# Substitutions in a nanobody against a Micromonosporaceae zinc-finger protein

The target is a transcription factor zinc-finger domain-containing protein from Micromonosporaceae.

Target sequence: MNDSEKFACTSCGQDWQTWYRVRGGGRLFLLCPECDAVWLPGDDRTGPPKHHLGALFGPQPKFFNAWALIEECPAPPAD

Starting nanobody, numbered sequentially: QVQLQESGGGLVQAGGSLRLSCAASGSTISGYDVGWYRQAPGKEREFVAGISSDGETSYADSVKGRFTISRDNDTVYLQMNSLKPEDTAVYYCAAAPDWYRRRAEIKYYWGQGTQVTVSS

Backbone model:
């Protein structure tokens, strides 16, 4: 079924672009949970991702897991 | 059910030290990877340090050389030395059975936080 509110991941094609935020009221972004591709606000959601979750927080040490810092959230208001 | 509690926060002068503890109640975290995170007012929560169930450690660049994470069976510690005003934040511990996530439903258990304030 085609969901007009959903965009497929343009990098891997295996999942949807889903809204996430940094925990504690942080910034919003779209993320493909399968391949960790990221679209920031202002990015073209139909184009290739410009970011990856593993680099979203800058250079980080081994065993840093960005998934601990983020949570899935509802889509922001369209209006 | 894992319940985490942080302790050891407080007010300290710049250059001072504090030792934070993260303890589980009602269960053990000996098989869990544990991390310390912090959030200052008006800023995003950020990673500070982590320790795997096998004892392997990692640190954010901003604290490397000043902070040391360690663990015994049910308690994880964060020794914070050479504290700076920019270290002022609420510090949280979080635990999960595996940091290397393959699925979104892996549950992270969070503590309620302990305040650290570093005066200049």
């Amino acid at each position: 079924m085609n969901d007009s509110e959903k965009f497929a991941c343009t990098s891997c094609g295996q999942d949807w672009q889903t809204w996430y935020r940094v925990r504690g009221g942080g910034r919003l972004f779209l993320l493909c949970p399968e391949c960790d591709a990221v679209w920031l606000p202002g990015d073209d959601r139909t184009g290739p991702p410009k970011h990856h979750l593993g680099a979203l927080f800058g250079p980080q040490p081994k065993f840093f897991n960005a998934w601990a810092l983020i949570e899935e959230c509802p889509a922001p208001p369209a209006d | 059910q894992v319940q985490l509690q942080e302790s050891g926060g407080g007010l300290v002068q710049a250059g001072g030290s504090l030792r934070l503890s993260c303890a589980a109640s009602g269960s053990t975290i000996s098989g869990y990877d544990v991390g310390w995170y912090r959030q200052a007012p008006g800023k995003e929560r950020e990673f500070v340090a982590g320790i795997s169930s096998d004892g392997e450690t990692s640190y954010a660049d901003s604290v490397k050389g000043r902070f040391t994470i360690s663990r015994d069976n049910d308690t994880v510690y964060l020794q914070m030395n050479s504290l700076k005003p920019e270290d002022t934040a609420v510090y949280y511990c979080a635990a999960a059975p595996d940091w290397y996530r393959r699925r979104a439903e892996i549950k992270y258990y969070w503590g309620q936080g302990t305040q650290v304030t570093v005066s200049s």

All structures and binding effects here come from computer prediction, not laboratory measurement.

## S58→W, Y100→L, Y108→M

Q: Do S58→W, Y100→L and Y108→M raise predicted affinity?

A: No, they reduce it. In the starting binder, S58 in CDR2 rests against target P61 and F63. In CDR3, Y100 lies on target F63, while Y108 hydrogen-bonds to N65 and packs against W67 and A68. The variant has no reliable pose, so the cause is unclear.

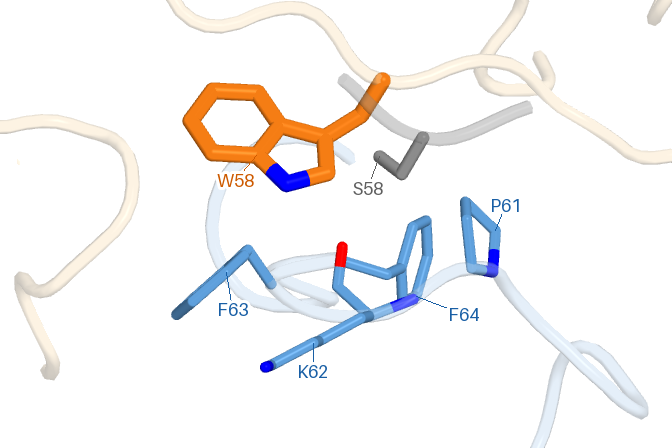
S58→W near target P61, F63 and F64, with the old side chain gray, the new one orange and target residues blue. The close-ups each come from a single predicted structure, whose polar contacts are dashed; the discussion ignores those that don't recur across predictions.

## Y100→L, A104→K, Y108→N

Q: Do Y100→L, A104→K and Y108→N make a weaker binder?

A: Yes, weaker in the prediction. K104 in CDR3 reaches target P33 and W67, where alanine only grazed Y20. But L100 merely brushes target F63, and N108 gives up the tyrosine's hold on N65 and W67. Losing both rings may outweigh the lysine's gain.

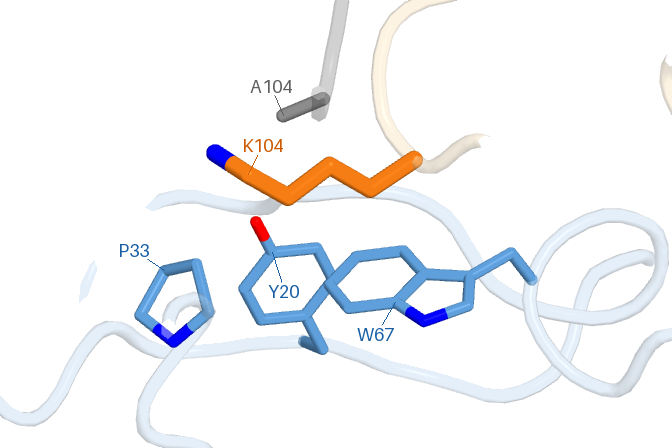
A104→K with target Y20, P33 and W67.

## S58→T, Y100→A, Y108→K

Q: Is the S58→T, Y100→A, Y108→K variant predicted to bind more strongly?

A: No, it appears to bind more weakly. No dependable pose emerges, though the rings that covered target F63, W67 and A68 are again missing.

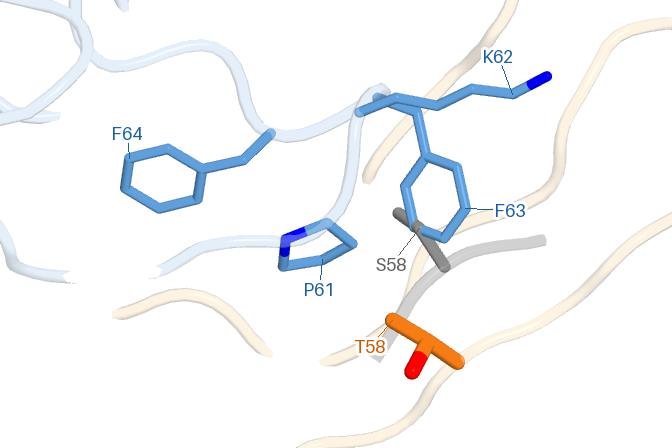
S58→T near target P61, K62 and F63.

## Y100→V, A104→V, Y108→F

Q: Do Y100→V, A104→V and Y108→F bring a predicted gain in affinity?

A: No, a loss, and the pose is uncertain. Position 108 stays aromatic this time. Every step so far removes the binder's ring at 100, making that a suspect, though never in isolation.

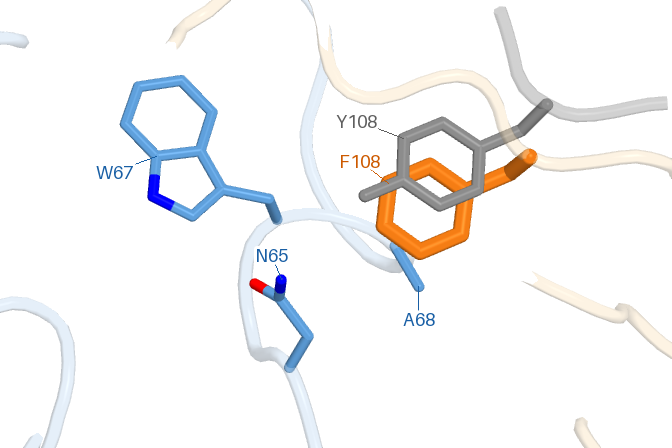
Y108→F beside target N65, W67 and A68.

## S58→A, Y59→R, Y100→F

Q: Do S58→A, Y59→R and Y100→F weaken binding?

A: No, predicted binding is about the same. F100 covers target F63 as tyrosine did, suggesting that the hydroxyl is dispensable. In CDR2, A58 keeps target P61 but loses F63, and position 59 only skims P61 either way. The starting sequence remains the working design.

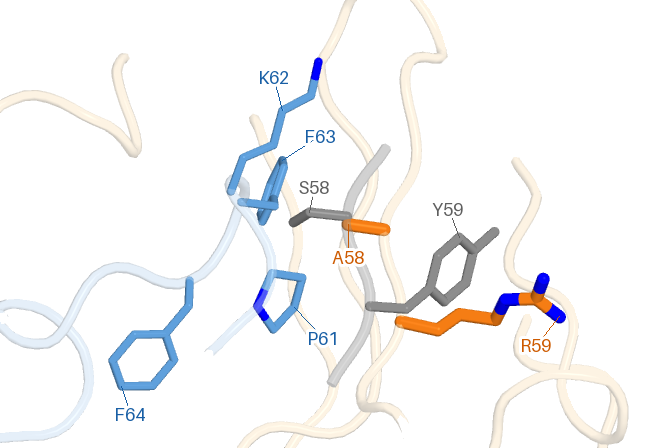
S58→A and Y59→R near target P61 and F63.

## S52→I

Q: Is the S52→I variant predicted to bind more strongly?

A: Yes, it appears to. This CDR2 serine has no lasting contact, whereas isoleucine packs against target F63, plausibly shielding the hydrophobic ring from water. Binder R103 also gains a salt bridge to target D36. S52→I enters the working design.

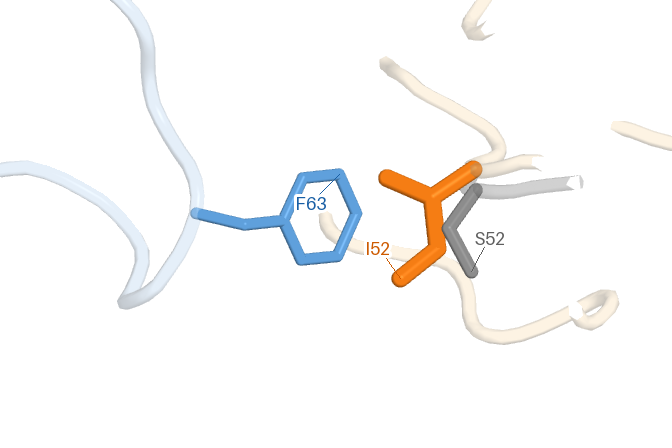
S52→I beside target F63.

## T57→L, S58→A, Y108→E

Q: Do T57→L, S58→A and Y108→E improve predicted affinity?

A: No, it falls sharply, with no trustworthy pose. In the working design, T57 in CDR2 grazes target F63 and S58 packs against it. The variant alters both and replaces the ring on target W67 and A68 with a charge, so the blame cannot be divided.

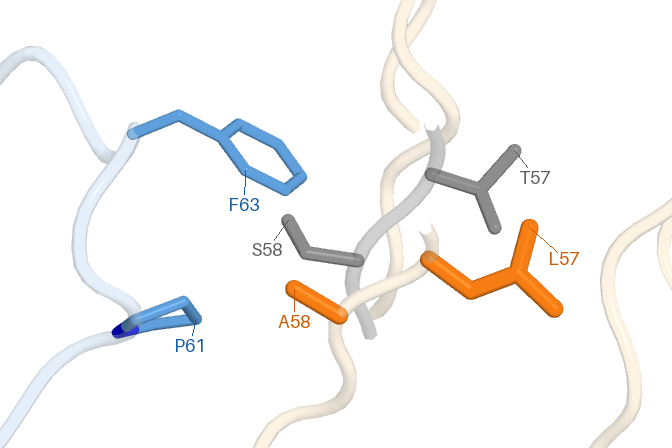
S58→A and T57→L near target P61 and F63.

## S58→V

Q: Does S58→V make the nanobody a weaker binder?

A: Yes, it is predicted to. Valine sits on target P61 in place of serine's contact with F63, and framework Y37 picks up target A68. These contacts do not clearly explain the decline.

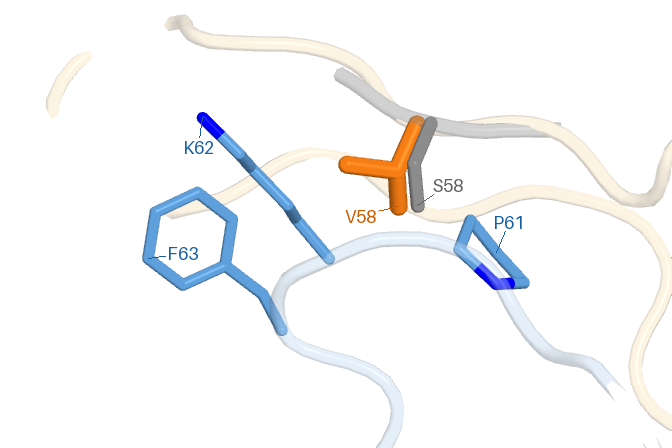
S58→V with target P61, K62 and F63.

## S58→P, R103→F, A104→T

Q: Is the S58→P, R103→F, A104→T variant predicted to bind more tightly?

A: No, it appears comparable and is not kept. P58 touches target P61 as well as F63, and binder W99 and Y100 engage target N65 and F63. However, F103 and T104 in CDR3 let go of target W67, and the salt bridges to target D36 and K62 disappear. Gains and losses may cancel.

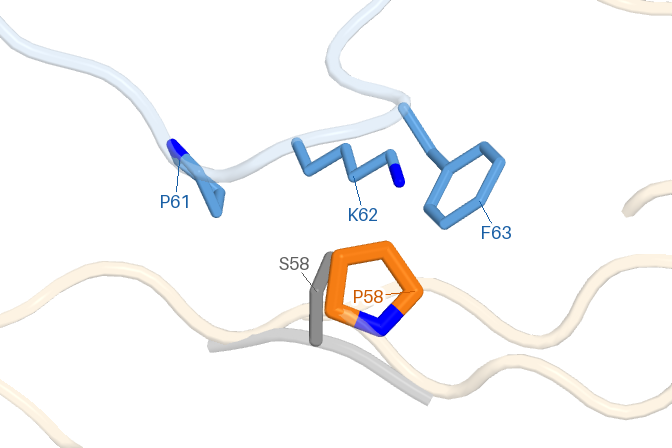
S58→P with target P61, K62 and F63.

## E56→D, S58→A, R103→I

Q: Are E56→D, S58→A and R103→I gain-of-affinity substitutions?

A: No, predicted affinity drops steeply and the pose is unresolved. In the working design, E56 in CDR2 pairs with target K62, and R103 with target D36. The shorter aspartate may not reach, and isoleucine cannot form a salt bridge.

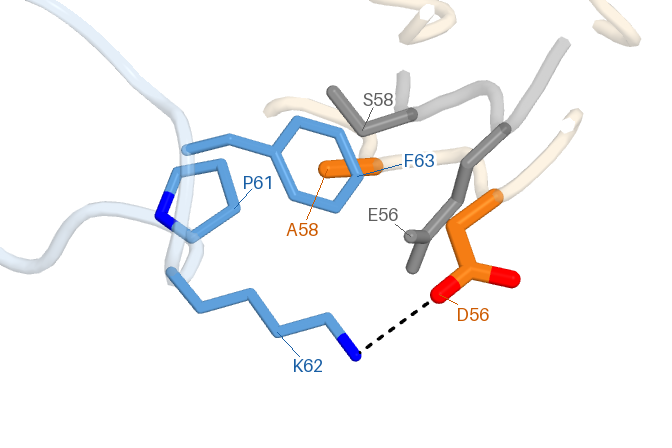
S58→A and E56→D near target P61, K62 and F63.

## Y108→E

Q: Does Y108→E weaken binding?

A: Yes, modelled binding is weaker. Glutamate forms a salt bridge with target R23 but abandons N65, W67 and A68. Among other rearrangements, binder R103 loses target D36. The new charge pair apparently cannot replace what the ring provides.

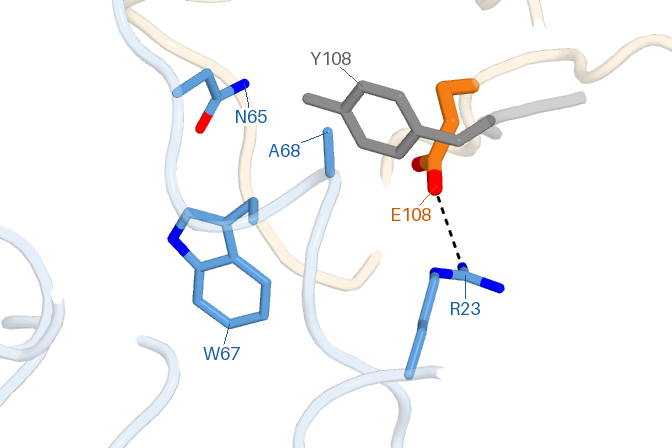
Y108→E with target R23, N65, W67 and A68.

## G50→Y, E56→G, T57→I

Q: Is the G50→Y, E56→G, T57→I variant predicted to bind more strongly?

A: No, it appears far weaker, without a credible pose. Glycine at 56 removes the side chain that meets target K62 and F63. Tyrosine at 50 in CDR2 adds bulk where glycine had no steady contact. Either could contribute, as could I57.

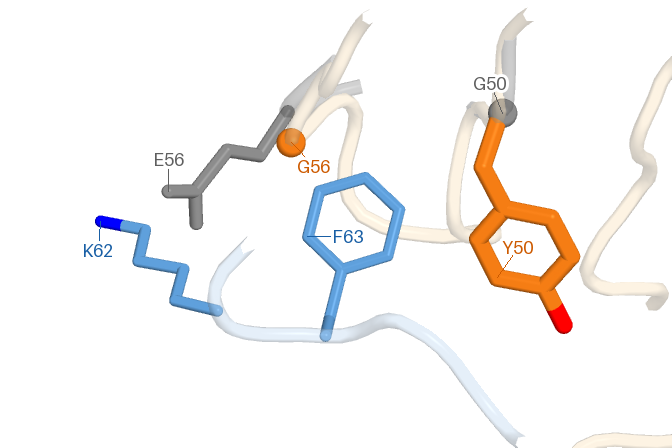
E56→G and G50→Y near target K62 and F63, with the variant laid onto the earlier design's pose.

## Y108→F

Q: Is Y108→F a gain-of-affinity substitution?

A: No, predicted affinity is essentially unchanged. Phenylalanine loses the hydrogen bond to target N65 but still lies against W67 and A68, so the ring seems to matter more than the hydroxyl. The working design keeps Y108.

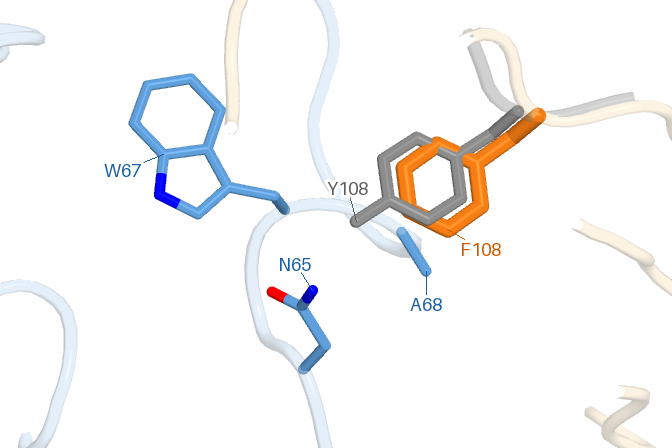
Y108→F with target N65, W67 and A68.

## I52→L, S58→P, Y108→G

Q: Do I52→L, S58→P and Y108→G make a weaker binder?

A: Yes, a much weaker one is predicted, with no settled pose. Two binder residues that touch target F63 change shape, and glycine leaves no side chain for W67 and A68. That missing ring is a plausible cause, though not isolated here.

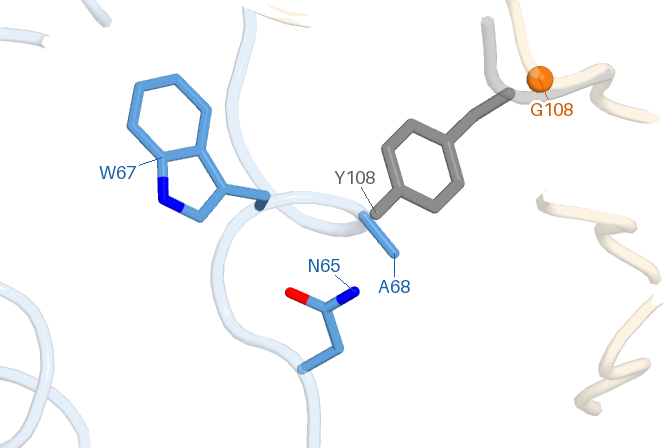
Y108→G near target N65, W67 and A68, with the variant laid onto the earlier design's pose.

## T28→S, D33→E, R103→N

Q: Is the T28→S, D33→E, R103→N variant predicted to bind more strongly?

A: Yes, it appears stronger. CDR1 positions 28 and 33 make no steady contact before or after. N103 keeps target W67 and loses the salt bridge to D36, while neighboring binder R102 gains salt bridges to target D15 and E34. That exchange may explain the benefit, and all three substitutions carry forward.

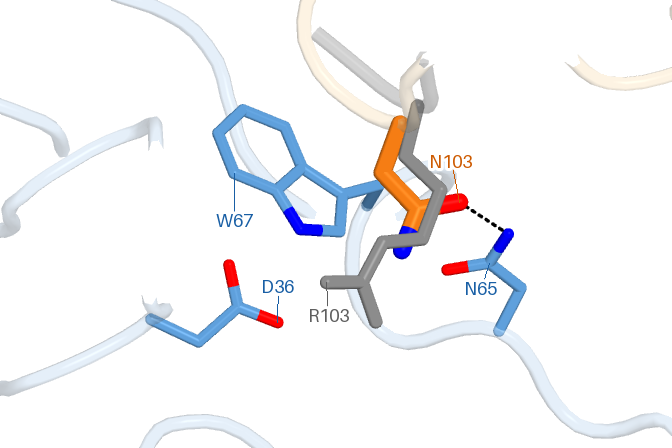
R103→N with target D36, N65 and W67.

## S58→L

Q: Does S58→L increase predicted affinity?

A: No, it greatly reduces it, and the pose becomes unreliable. In the working design, S58 now touches target P61 and hydrogen-bonds to the backbone of K62. Leucine's side chain cannot make that bond and, like valine, may fit this loop poorly.

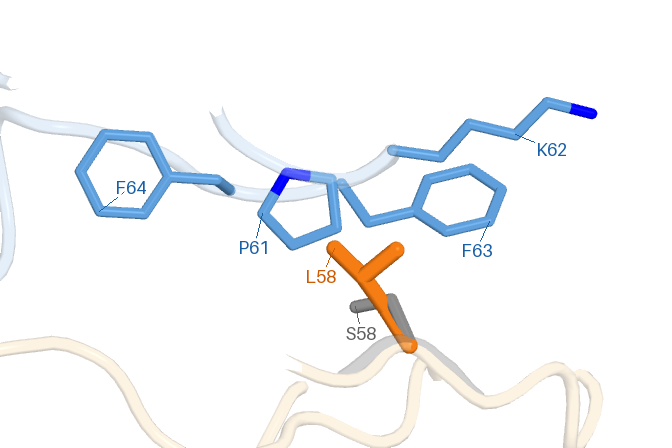
S58→L near target P61, K62 and F63, with the variant laid onto the earlier design's pose.

## S58→Y, W99→F

Q: Do S58→Y and W99→F weaken binding?

A: No, they are predicted to strengthen it. Y58 gives up the bond to target K62 but spreads across P61, F63 and F64, where a flat ring plausibly suits the proline and phenylalanines. CDR3 position 99 has no steady contact on either side of this step, yet cannot be ruled out. Both join the working design.

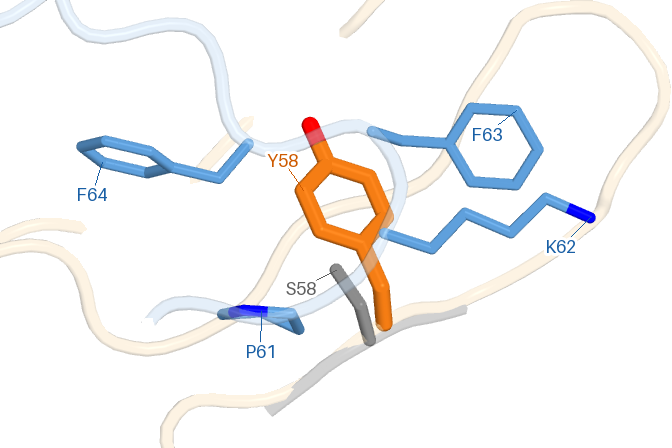
S58→Y with target P61, F63 and F64.

## Y108→I

Q: Is the Y108→I variant predicted to bind more strongly?

A: No, it appears to bind far more weakly. Isoleucine retains target A68 but loses the hydrogen bond to N65. The pose moves, separating binder Y58 from target F64 and binder A104 from target W67. Since phenylalanine also lacks that bond and was tolerated, ring shape probably matters beyond hydrophobicity.

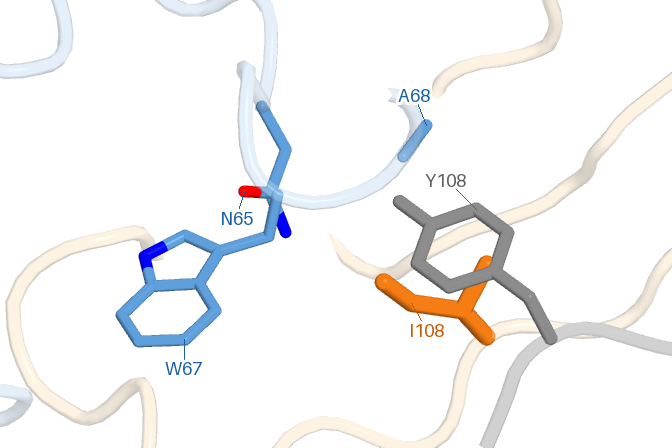
Y108→I with target N65, W67 and A68.

## P97→D, A104→R, I106→T

Q: Do P97→D, A104→R and I106→T bring a gain in affinity?

A: Yes, predicted affinity improves, and all three CDR3 substitutions are kept. A104 only packed against target W67. Arginine adds salt bridges to D15 and E72, a hydrogen bond to Y20 and packing on P33. D97 and T106 have no lasting contacts. Binder Y58 and R102 gain hydrogen bonds to the target backbone, although R102 loses target E34 and N103 loses W67. R104 is the likeliest contributor, but is not tested alone.

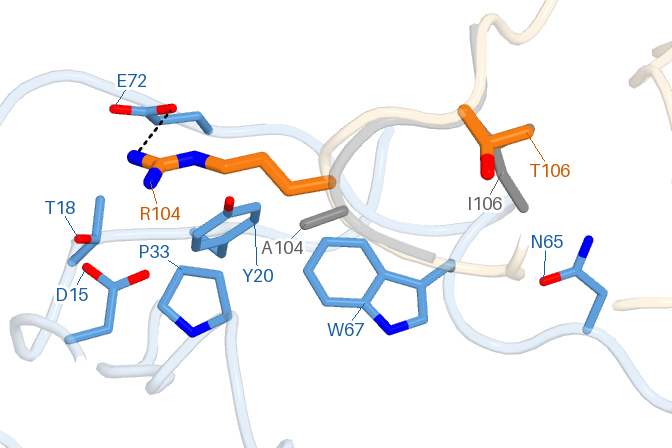
A104→R and I106→T with target D15, Y20, P33, W67 and E72.

## The resulting design

The best design carries T28→S, D33→E, S52→I, S58→Y, P97→D, W99→F, R103→N, A104→R and I106→T. It is predicted to bind far better than the start, with a confidently modelled interface.

Final sequence: QVQLQESGGGLVQAGGSLRLSCAASGSSISGYEVGWYRQAPGKEREFVAGIISDGETYYADSVKGRFTISRDNDTVYLQMNSLKPEDTAVYYCAAADDFYRRNRETKYYWGQGTQVTVSS

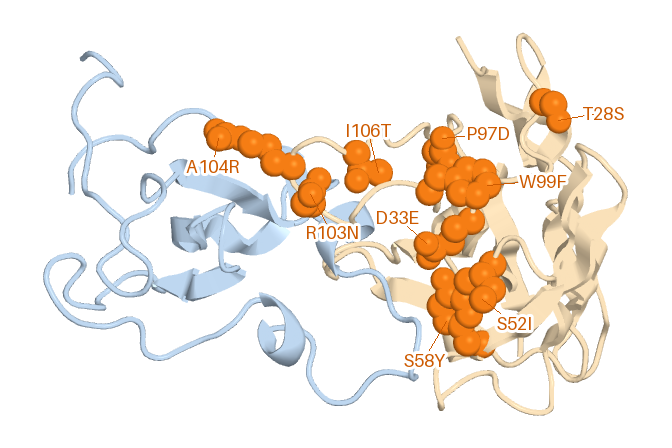
The final complex, with the target pale blue, the binder pale orange and side chains differing from the start as orange spheres.

## What this target wants

At the target's P61–F64 loop, the predictions favor hydrophobic and aromatic cover from binder F47, I52 and Y58, supported by E56, with R102 hydrogen-bonding to the backbone. At target W67 and A68, they favor tyrosine or phenylalanine at binder 108. Arginine at 104 appears to suit its surroundings, laying its long chain against target P33 and W67 and its charge by D15 and E72.

The unchanged framework carries the remaining interface. Binder Y37 and R45 pack against target L69, W110 against R23, Q39 hydrogen-bonds to the G24 backbone, and acidic E44 pairs with R27.

The predictions argue against valine or leucine at binder 58 and against non-aromatic residues at 108. Less firmly, because these changes only come in combinations, they discourage removing the ring at 100 or shortening E56.